Designing a minibinder against a GGDEF domain-containing protein

The target is a GGDEF domain-containing protein from an Actinomycetes bacterium.

Target sequence: MSDNPEFSHSPDFSHNGIRDDLTHSVAPPLFYLHVDRMIAGCMRNGHPFSLIDFTLPSDGTSQQVLDLAHSISLSMRKEDLCGRLGRYQFNVALGGDIRAGQELCKRVRASLLSEVTTHSAQWEKGESALDLFYRLDQLSEI

Starting binder sequence: MSYREEVEKKIEEMLEELPEWFSGIDFSLFTDEDIEEIGEKVEKYGFRAMVYIRRLYDKKAAAKKQ

Nothing here was measured: every structure and outcome is a computational prediction.

Step 1. Does the F22M variant represent an improvement in binding to the target?

Result: No; predicted binding is neither better nor worse. Phe22, in a binder loop, rests against the target's Tyr32, whereas methionine only grazes Leu130. The binder's Phe47 gains contact with the target's Leu85, which may offset the loss. The starting design remains the reference, the best design so far and the basis for the next mutation.

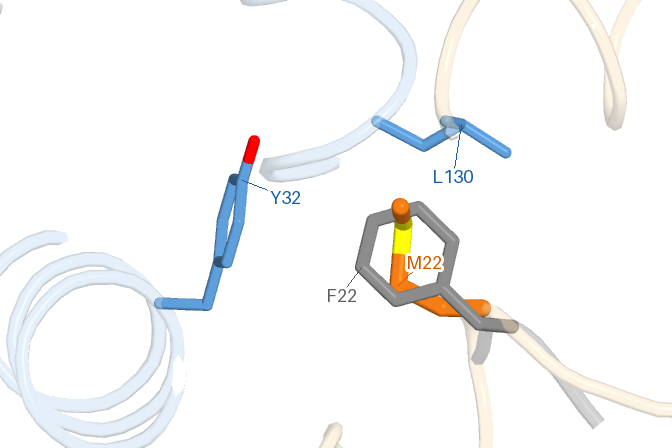
F22M with target Tyr32 and Leu130, showing the old side chain in gray, the new one in orange and target residues in blue. Only one of the repeated predictions is pictured each time, with dashes for its possible hydrogen bonds; the text counts only contacts that most of the models share.

Step 2. Is this binder improved by F47Y?

Result: It appears so; predicted binding improves, and F47Y joins the reference. In the binder's third helix, Phe47 lies against the target's Phe13, His15 and Pro28, while its backbone hydrogen-bonds to Tyr32 and Leu85. Tyrosine keeps all this, packs against Leu85 and adds a hydrogen bond to His15. Its hydroxyl probably suits the polar edge of this hydrophobic patch, outweighing the loss of a backbone hydrogen bond between binder Arg48 and target Leu85.

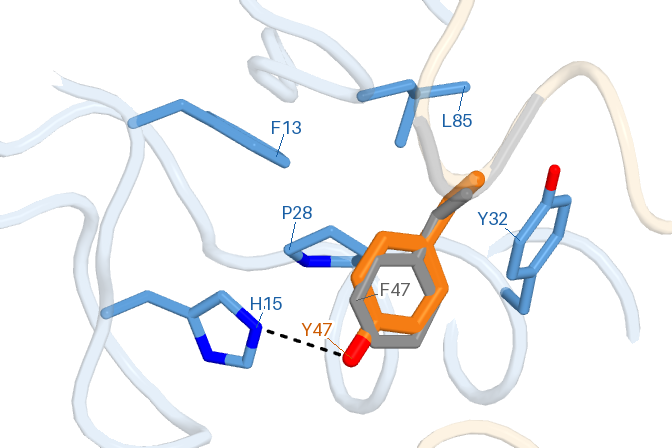
F47Y with target Phe13, His15, Pro28, Tyr32 and Leu85.

Step 3. How does predicted affinity change with L18M?

Result: Predicted affinity rises, and L18M is carried forward. Leucine and methionine at this loop position both touch the target's Pro29 and Tyr32, but the binder's neighboring Pro19 now also reaches target Leu33. The flexible, unbranched methionine may let the loop settle more snugly against the target helix.

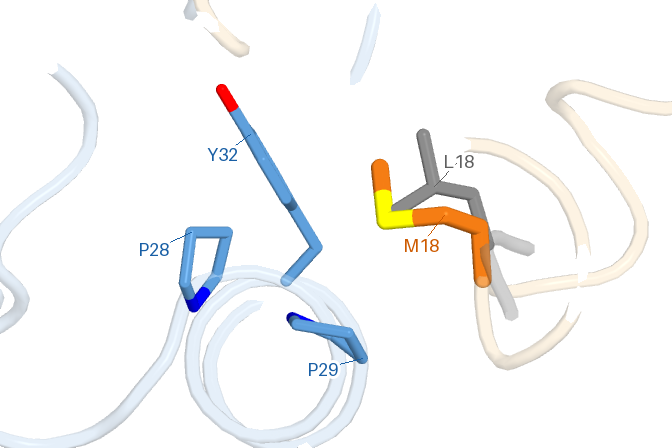
L18M with target Pro28, Pro29 and Tyr32.

Step 4. Does R54A affect how the binder binds the target?

Result: It seems to: predicted binding weakens greatly, so the reference keeps Arg54. This third-helix arginine leans on the target's Leu130, presumably through the hydrocarbon part of its side chain, which alanine is too short to replace. The variant cannot be placed reliably on the target, so this explanation is tentative.

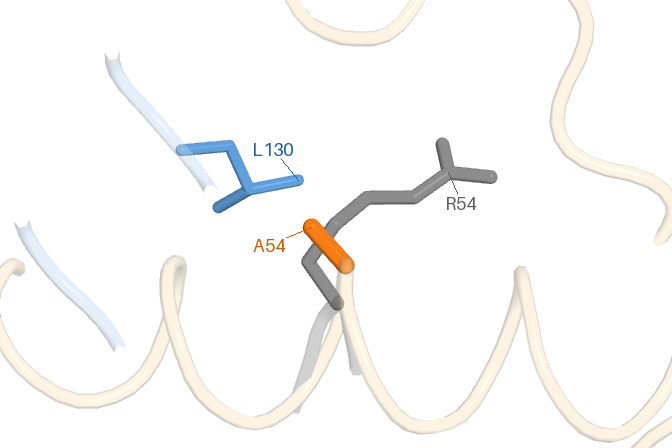
R54A with target Leu130.

Step 5. Does the P19V variant represent an improvement in binding?

Result: No, it is a large predicted regression, and proline stays. In the binder's loop, Pro19 sits against the target's Tyr32 and Leu33. The valine variant yields no trustworthy bound arrangement to compare. Since valine is also small and nonpolar, the likely loss is the shape of the proline ring or its restraint on the backbone.

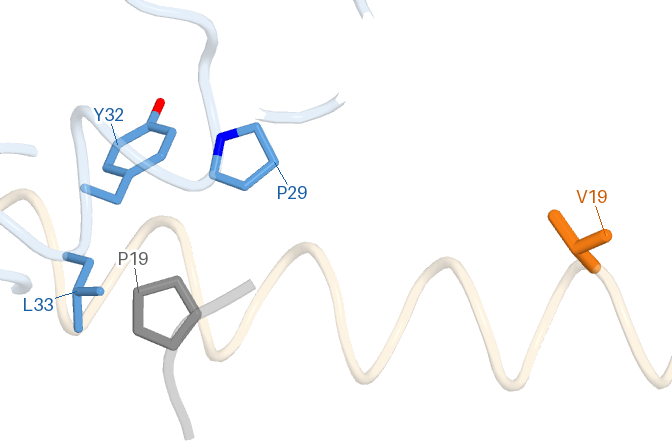
P19V laid onto the earlier design's pose, with target Pro29, Tyr32 and Leu33.

Step 6. Is this binder improved by W21M?

Result: It appears so; modelled binding strengthens, and W21M enters the reference. The loop's Trp21 contacts the target's Tyr32, Ala129, Leu130 and Phe133. Methionine keeps Ala129 and Leu130, gives up the aromatic partners and reaches Asp36. Binder Arg48 also gains a hydrogen bond to target Gln89. A slimmer side chain may fit more easily between these target helices.

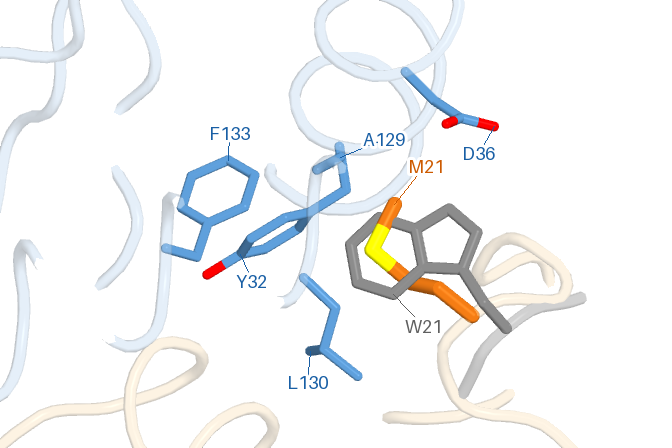
W21M with target Tyr32, Asp36, Ala129, Leu130 and Phe133.

Step 7. What change in predicted affinity results from R55K?

Result: Predicted affinity holds steady, and the reference is unchanged. Arg55, in the binder's third helix, lies against the target's Tyr134. Lysine keeps that contact, touches Leu130 and forms a salt bridge with Asp131, but binder Arg48 loses its hydrogen bond to target Gln89. These changes may cancel out.

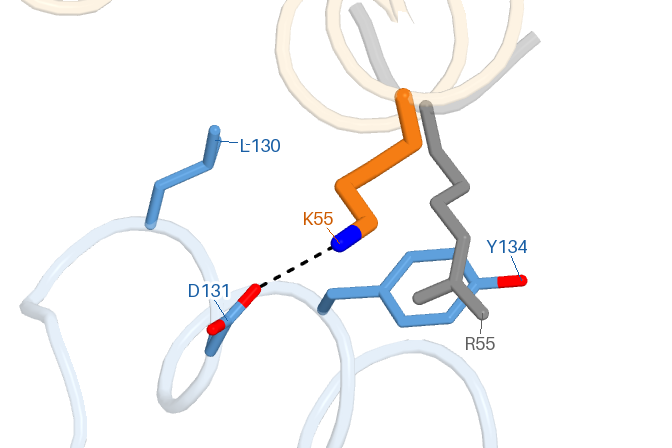
R55K with target Leu130, Asp131 and Tyr134.

Step 8. Does Y45H affect how the binder binds the target?

Result: It doesn't appear to; predicted binding is similar, and Tyr45 stays. From the binder's second helix, either ring rests on the target's Ile142. Histidine adds a hydrogen bond to target Gln89 without evident benefit, perhaps because it merely replaces bonds to water.

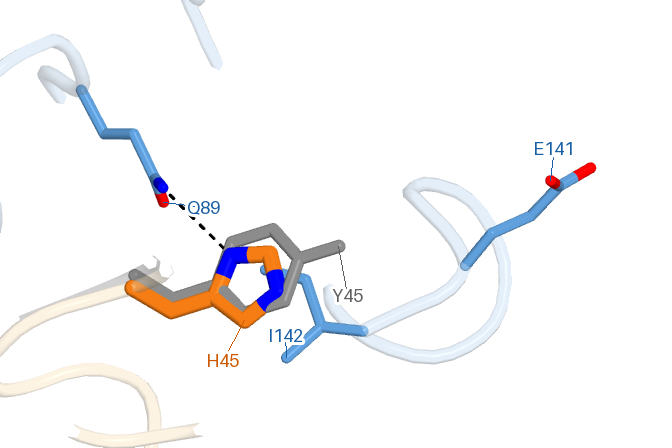
Y45H with target Gln89, Glu141 and Ile142.

Step 9. Is the E17G variant an improvement in binding to the target?

Result: No; computed binding is about the same, and the mutation is set aside. The binder's loop residue Glu17 only brushes the target's Pro29, as does glycine. The side chain seems to contribute little to the interface.

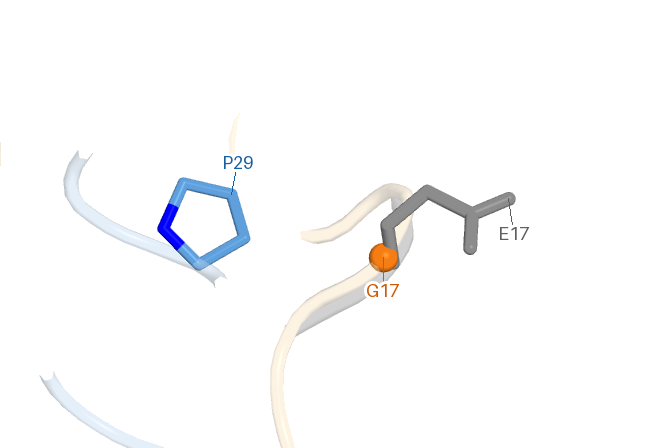
E17G with target Pro29.

Step 10. Is this binder improved by R48L?

Result: It appears not; predicted binding worsens sharply, and Arg48 is retained. From the third helix, this arginine forms salt bridges with the target's Asp53 and Asp137 and hydrogen bonds with Thr55, Gln89 and Ser140. Leucine preserves packing against Leu85, Gln89 and Ile142 but cannot satisfy this acidic, polar pocket, which probably explains the drop. New contacts do not rescue it: binder Arg54 reaches target Tyr134, and binder Arg55 bonds to target Asp137 and the Ile142 backbone.

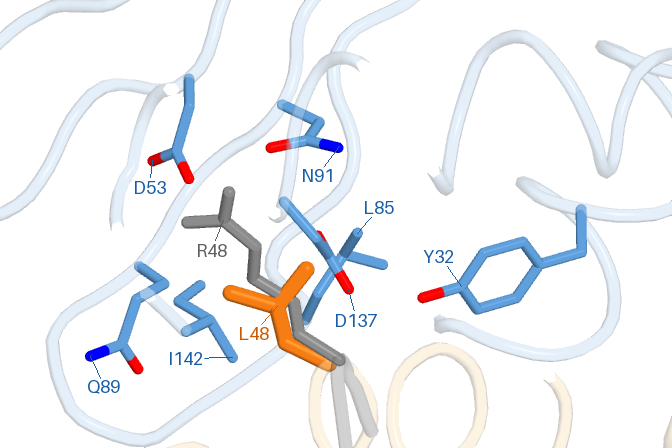
R48L with target Tyr32, Asp53, Leu85, Gln89, Asn91, Asp137 and Ile142.

Step 11. How does predicted affinity respond to K41F?

Result: Predicted affinity falls steeply, and the mutation is dropped. Lys41, in the binder's second helix, scarcely reaches the target's Ile142. Phenylalanine packs against it, but binder Arg48 loses its own contact with Ile142 and its hydrogen bonds to target Gln89 and Ser140. The bulky ring may win a peripheral contact by disturbing more valuable ones.

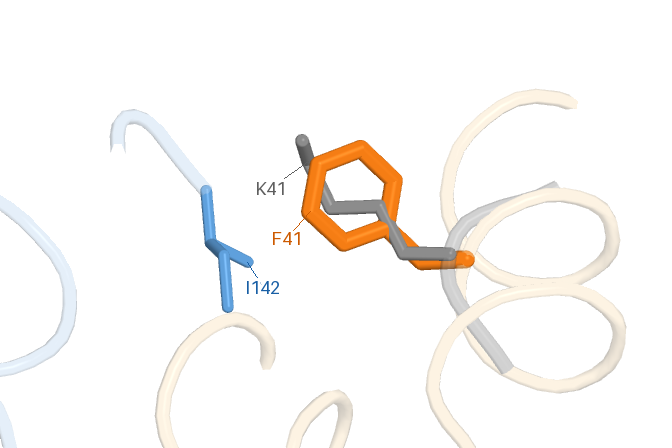
K41F with target Ile142.

Step 12. Does K65A affect binding to the target?

Result: It doesn't appear to in the prediction, so the reference stands. At the far end of the binder's third helix, neither lysine nor alanine makes lasting contact with the target, which fits the unchanged outcome.

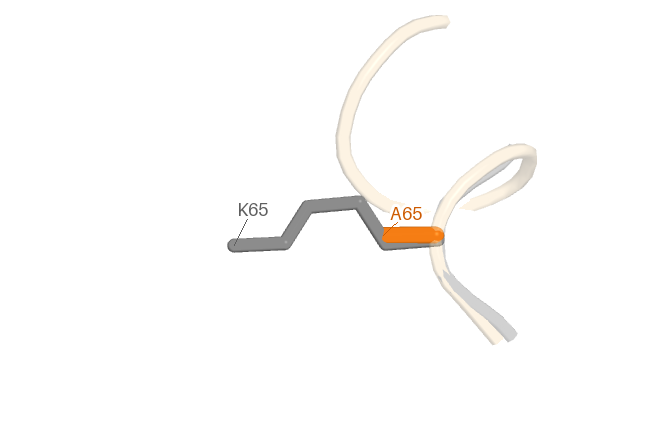
K65A, with no target residue close enough to be drawn.

Step 13. Does the Y47E variant represent an improvement in binding?

Result: No, a large regression is predicted, and Tyr47 stays. Glutamate still hydrogen-bonds to the target's His15, but loses the ring's packing against Phe13, His15, Pro28 and Leu85, along with the backbone bond to Leu85. Binder Arg48 also loses packing against target Asp53 and Leu85 and its bond to Ser140, although binder Val51 gains target Tyr32. The His15 bond apparently cannot substitute for an aromatic ring filling this patch.

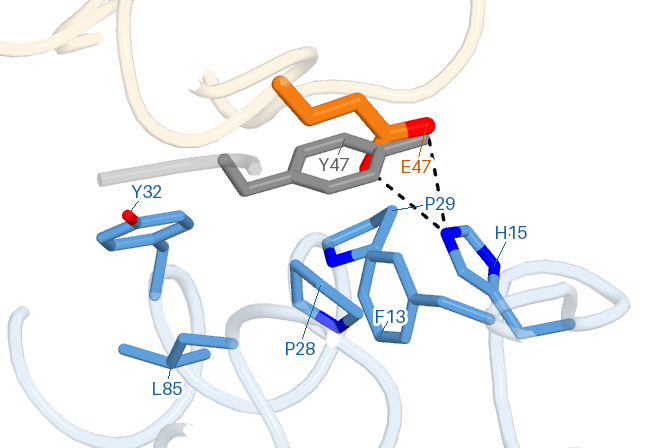
Y47E with target Phe13, His15, Pro28, Pro29, Tyr32 and Leu85.

Step 14. Is this binder improved by R54K?

Result: It appears not; predicted binding hardly changes, and arginine is kept. Lysine maintains the contact with the target's Leu130, though binder Arg48 loses its hydrogen bond to target Gln89. Taken with R54A, this suggests that position 54 needs length, positive charge or both.

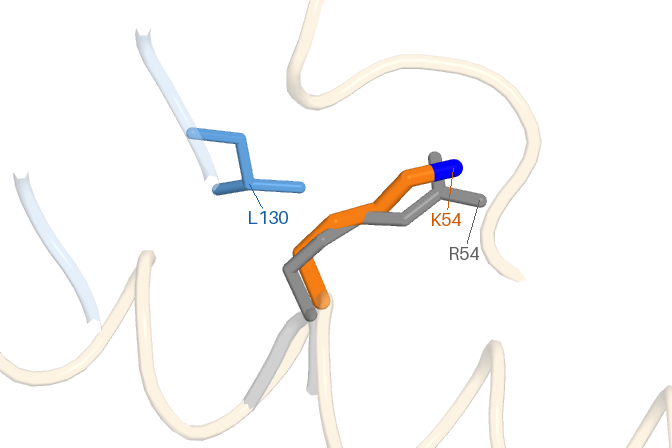
R54K with target Leu130.

Step 15. What happens to predicted affinity with E43D?

Result: Predicted affinity holds steady, and the reference keeps Glu43. This second-helix glutamate forms a salt bridge with the target's Arg87, which the shorter aspartate hardly reaches. The bridge seems to be worth little, as is common when water competes for the charges.

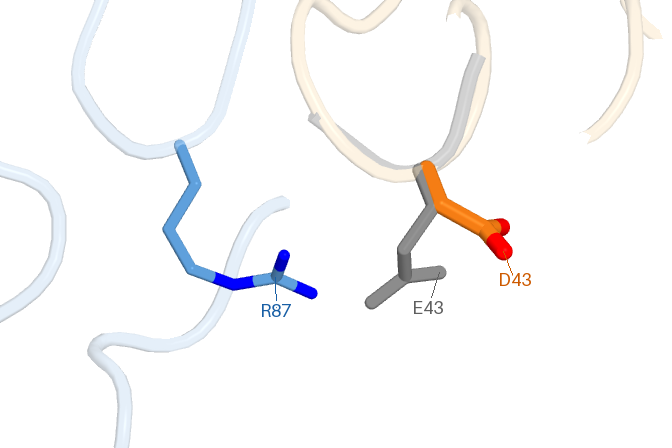
E43D with target Arg87.

Step 16. Does E43R affect how the binder binds the target?

Result: It doesn't appear to; modelled binding is much the same, and the mutation is not kept. Reversing the charge removes the salt bridge to target Arg87 and leaves the new arginine without a regular partner on the target. This supports the inference that the bridge is dispensable.

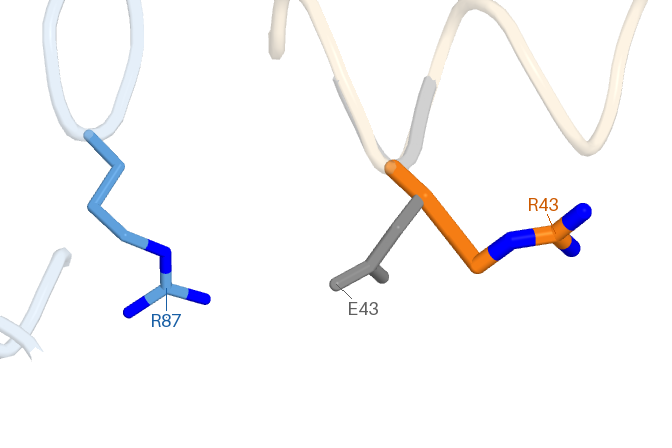
E43R with target Arg87.

Step 17. Is the Y45N variant an improvement in binding to the target?

Result: No, it is a predicted regression, so Tyr45 remains. Asparagine still touches the target's Ile142, but binder Arg48 loses its packing against target Asp53 and its hydrogen bonds to Gln89 and Ser140. Since histidine is tolerated, a ring at position 45 may help hold the region around Arg48 in place.

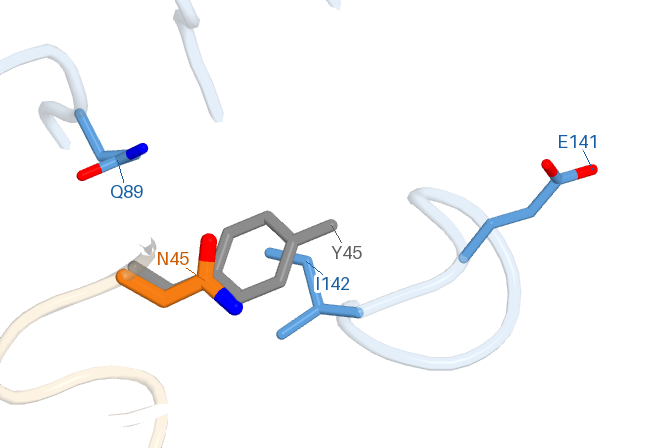
Y45N with target Gln89, Glu141 and Ile142.

Step 18. Is this binder improved by M18F?

Result: It appears not; predicted binding becomes far worse, and Met18 is kept. Phenylalanine loses methionine's hold on the target's Pro29 and Tyr32. Binder Met21 also leaves target Leu130, and binder Tyr47 loses target Phe13 and the His15 hydrogen bond. Tyr47 instead touches target Pro29, and binder Arg48 regains its backbone bond to target Leu85. The rigid ring probably fits poorly and shifts the binder.

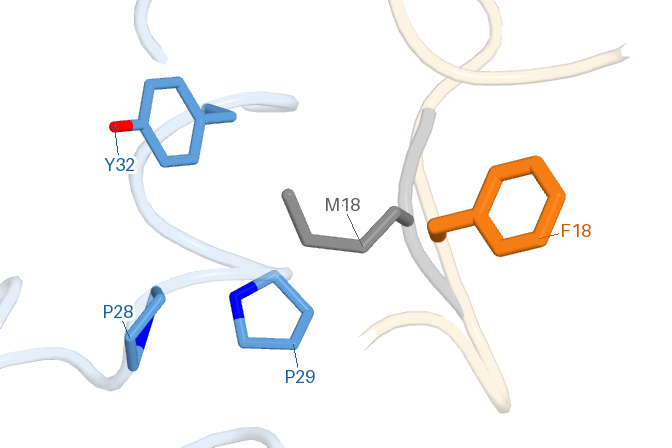
M18F with target Pro28, Pro29 and Tyr32.

Step 19. How does predicted affinity change with P19M?

Result: Predicted affinity falls a long way, and the reference keeps Pro19. Methionine retains the target's Leu33 but loses Tyr32. Binder Met21 parts from target Asp36 and Ala129, and binder Arg48 loses its bond to target Gln89, while binder Val51 gains target Asp137. Together with P19V, this suggests that proline shapes the loop in a way that nonpolar character alone does not.

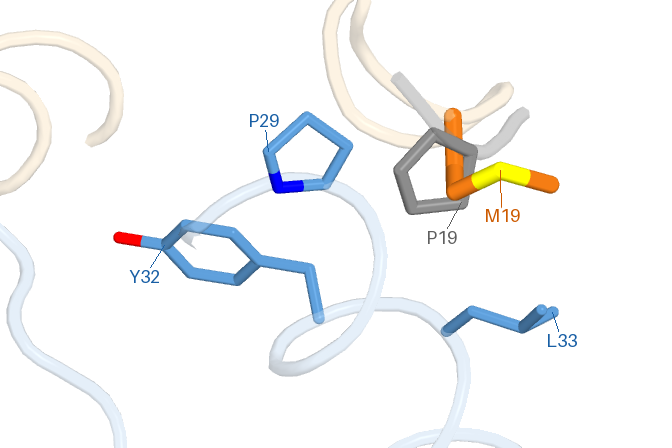
P19M with target Pro29, Tyr32 and Leu33.

The best design overall carries F47Y, L18M and W21M. It is predicted to bind far better than the starting design, and its interface is modelled with confidence.

Final binder sequence: MSYREEVEKKIEEMLEEMPEMFSGIDFSLFTDEDIEEIGEKVEKYGYRAMVYIRRLYDKKAAAKKQ

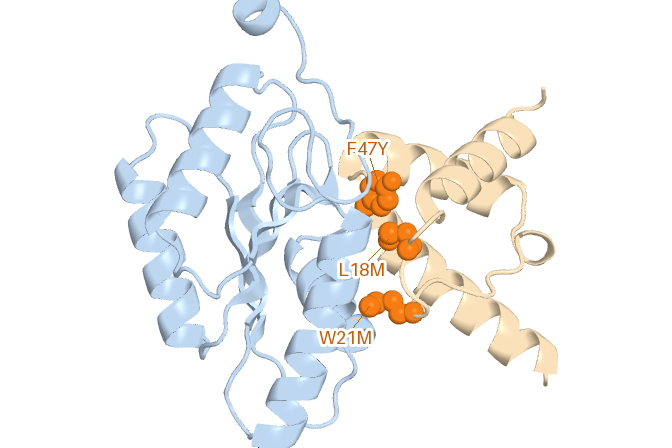
The whole final complex, with the target in pale blue, the binder in pale orange and the side chains changed by F47Y, L18M and W21M as orange spheres.

For this target, the predictions favor a binder anchored by neighboring positions in its third helix. Position 47 needs an aromatic ring against the target's Phe13, His15, Pro28 and Leu85, with tyrosine the best tried. Position 48 favors arginine, reaching the target's Asp53 and Asp137 and their polar neighbors. In the binder's loop, the predictions favor flexible methionines at 18 and 21 and proline at 19. A ring at 45 beside target Ile142 and a long, basic side chain at 54 beside target Leu130 provide support.

Binder positions 17, 22, 43, 55 and 65 tolerate the mutations tried without predicted gain. The changes to avoid are phenylalanine at 18 or 41, replacing Pro19, removing the ring at 45 or 47, making 48 nonpolar and trimming 54 to alanine. Extra contacts at the edge are not expected to repay disruption of the network around Arg48.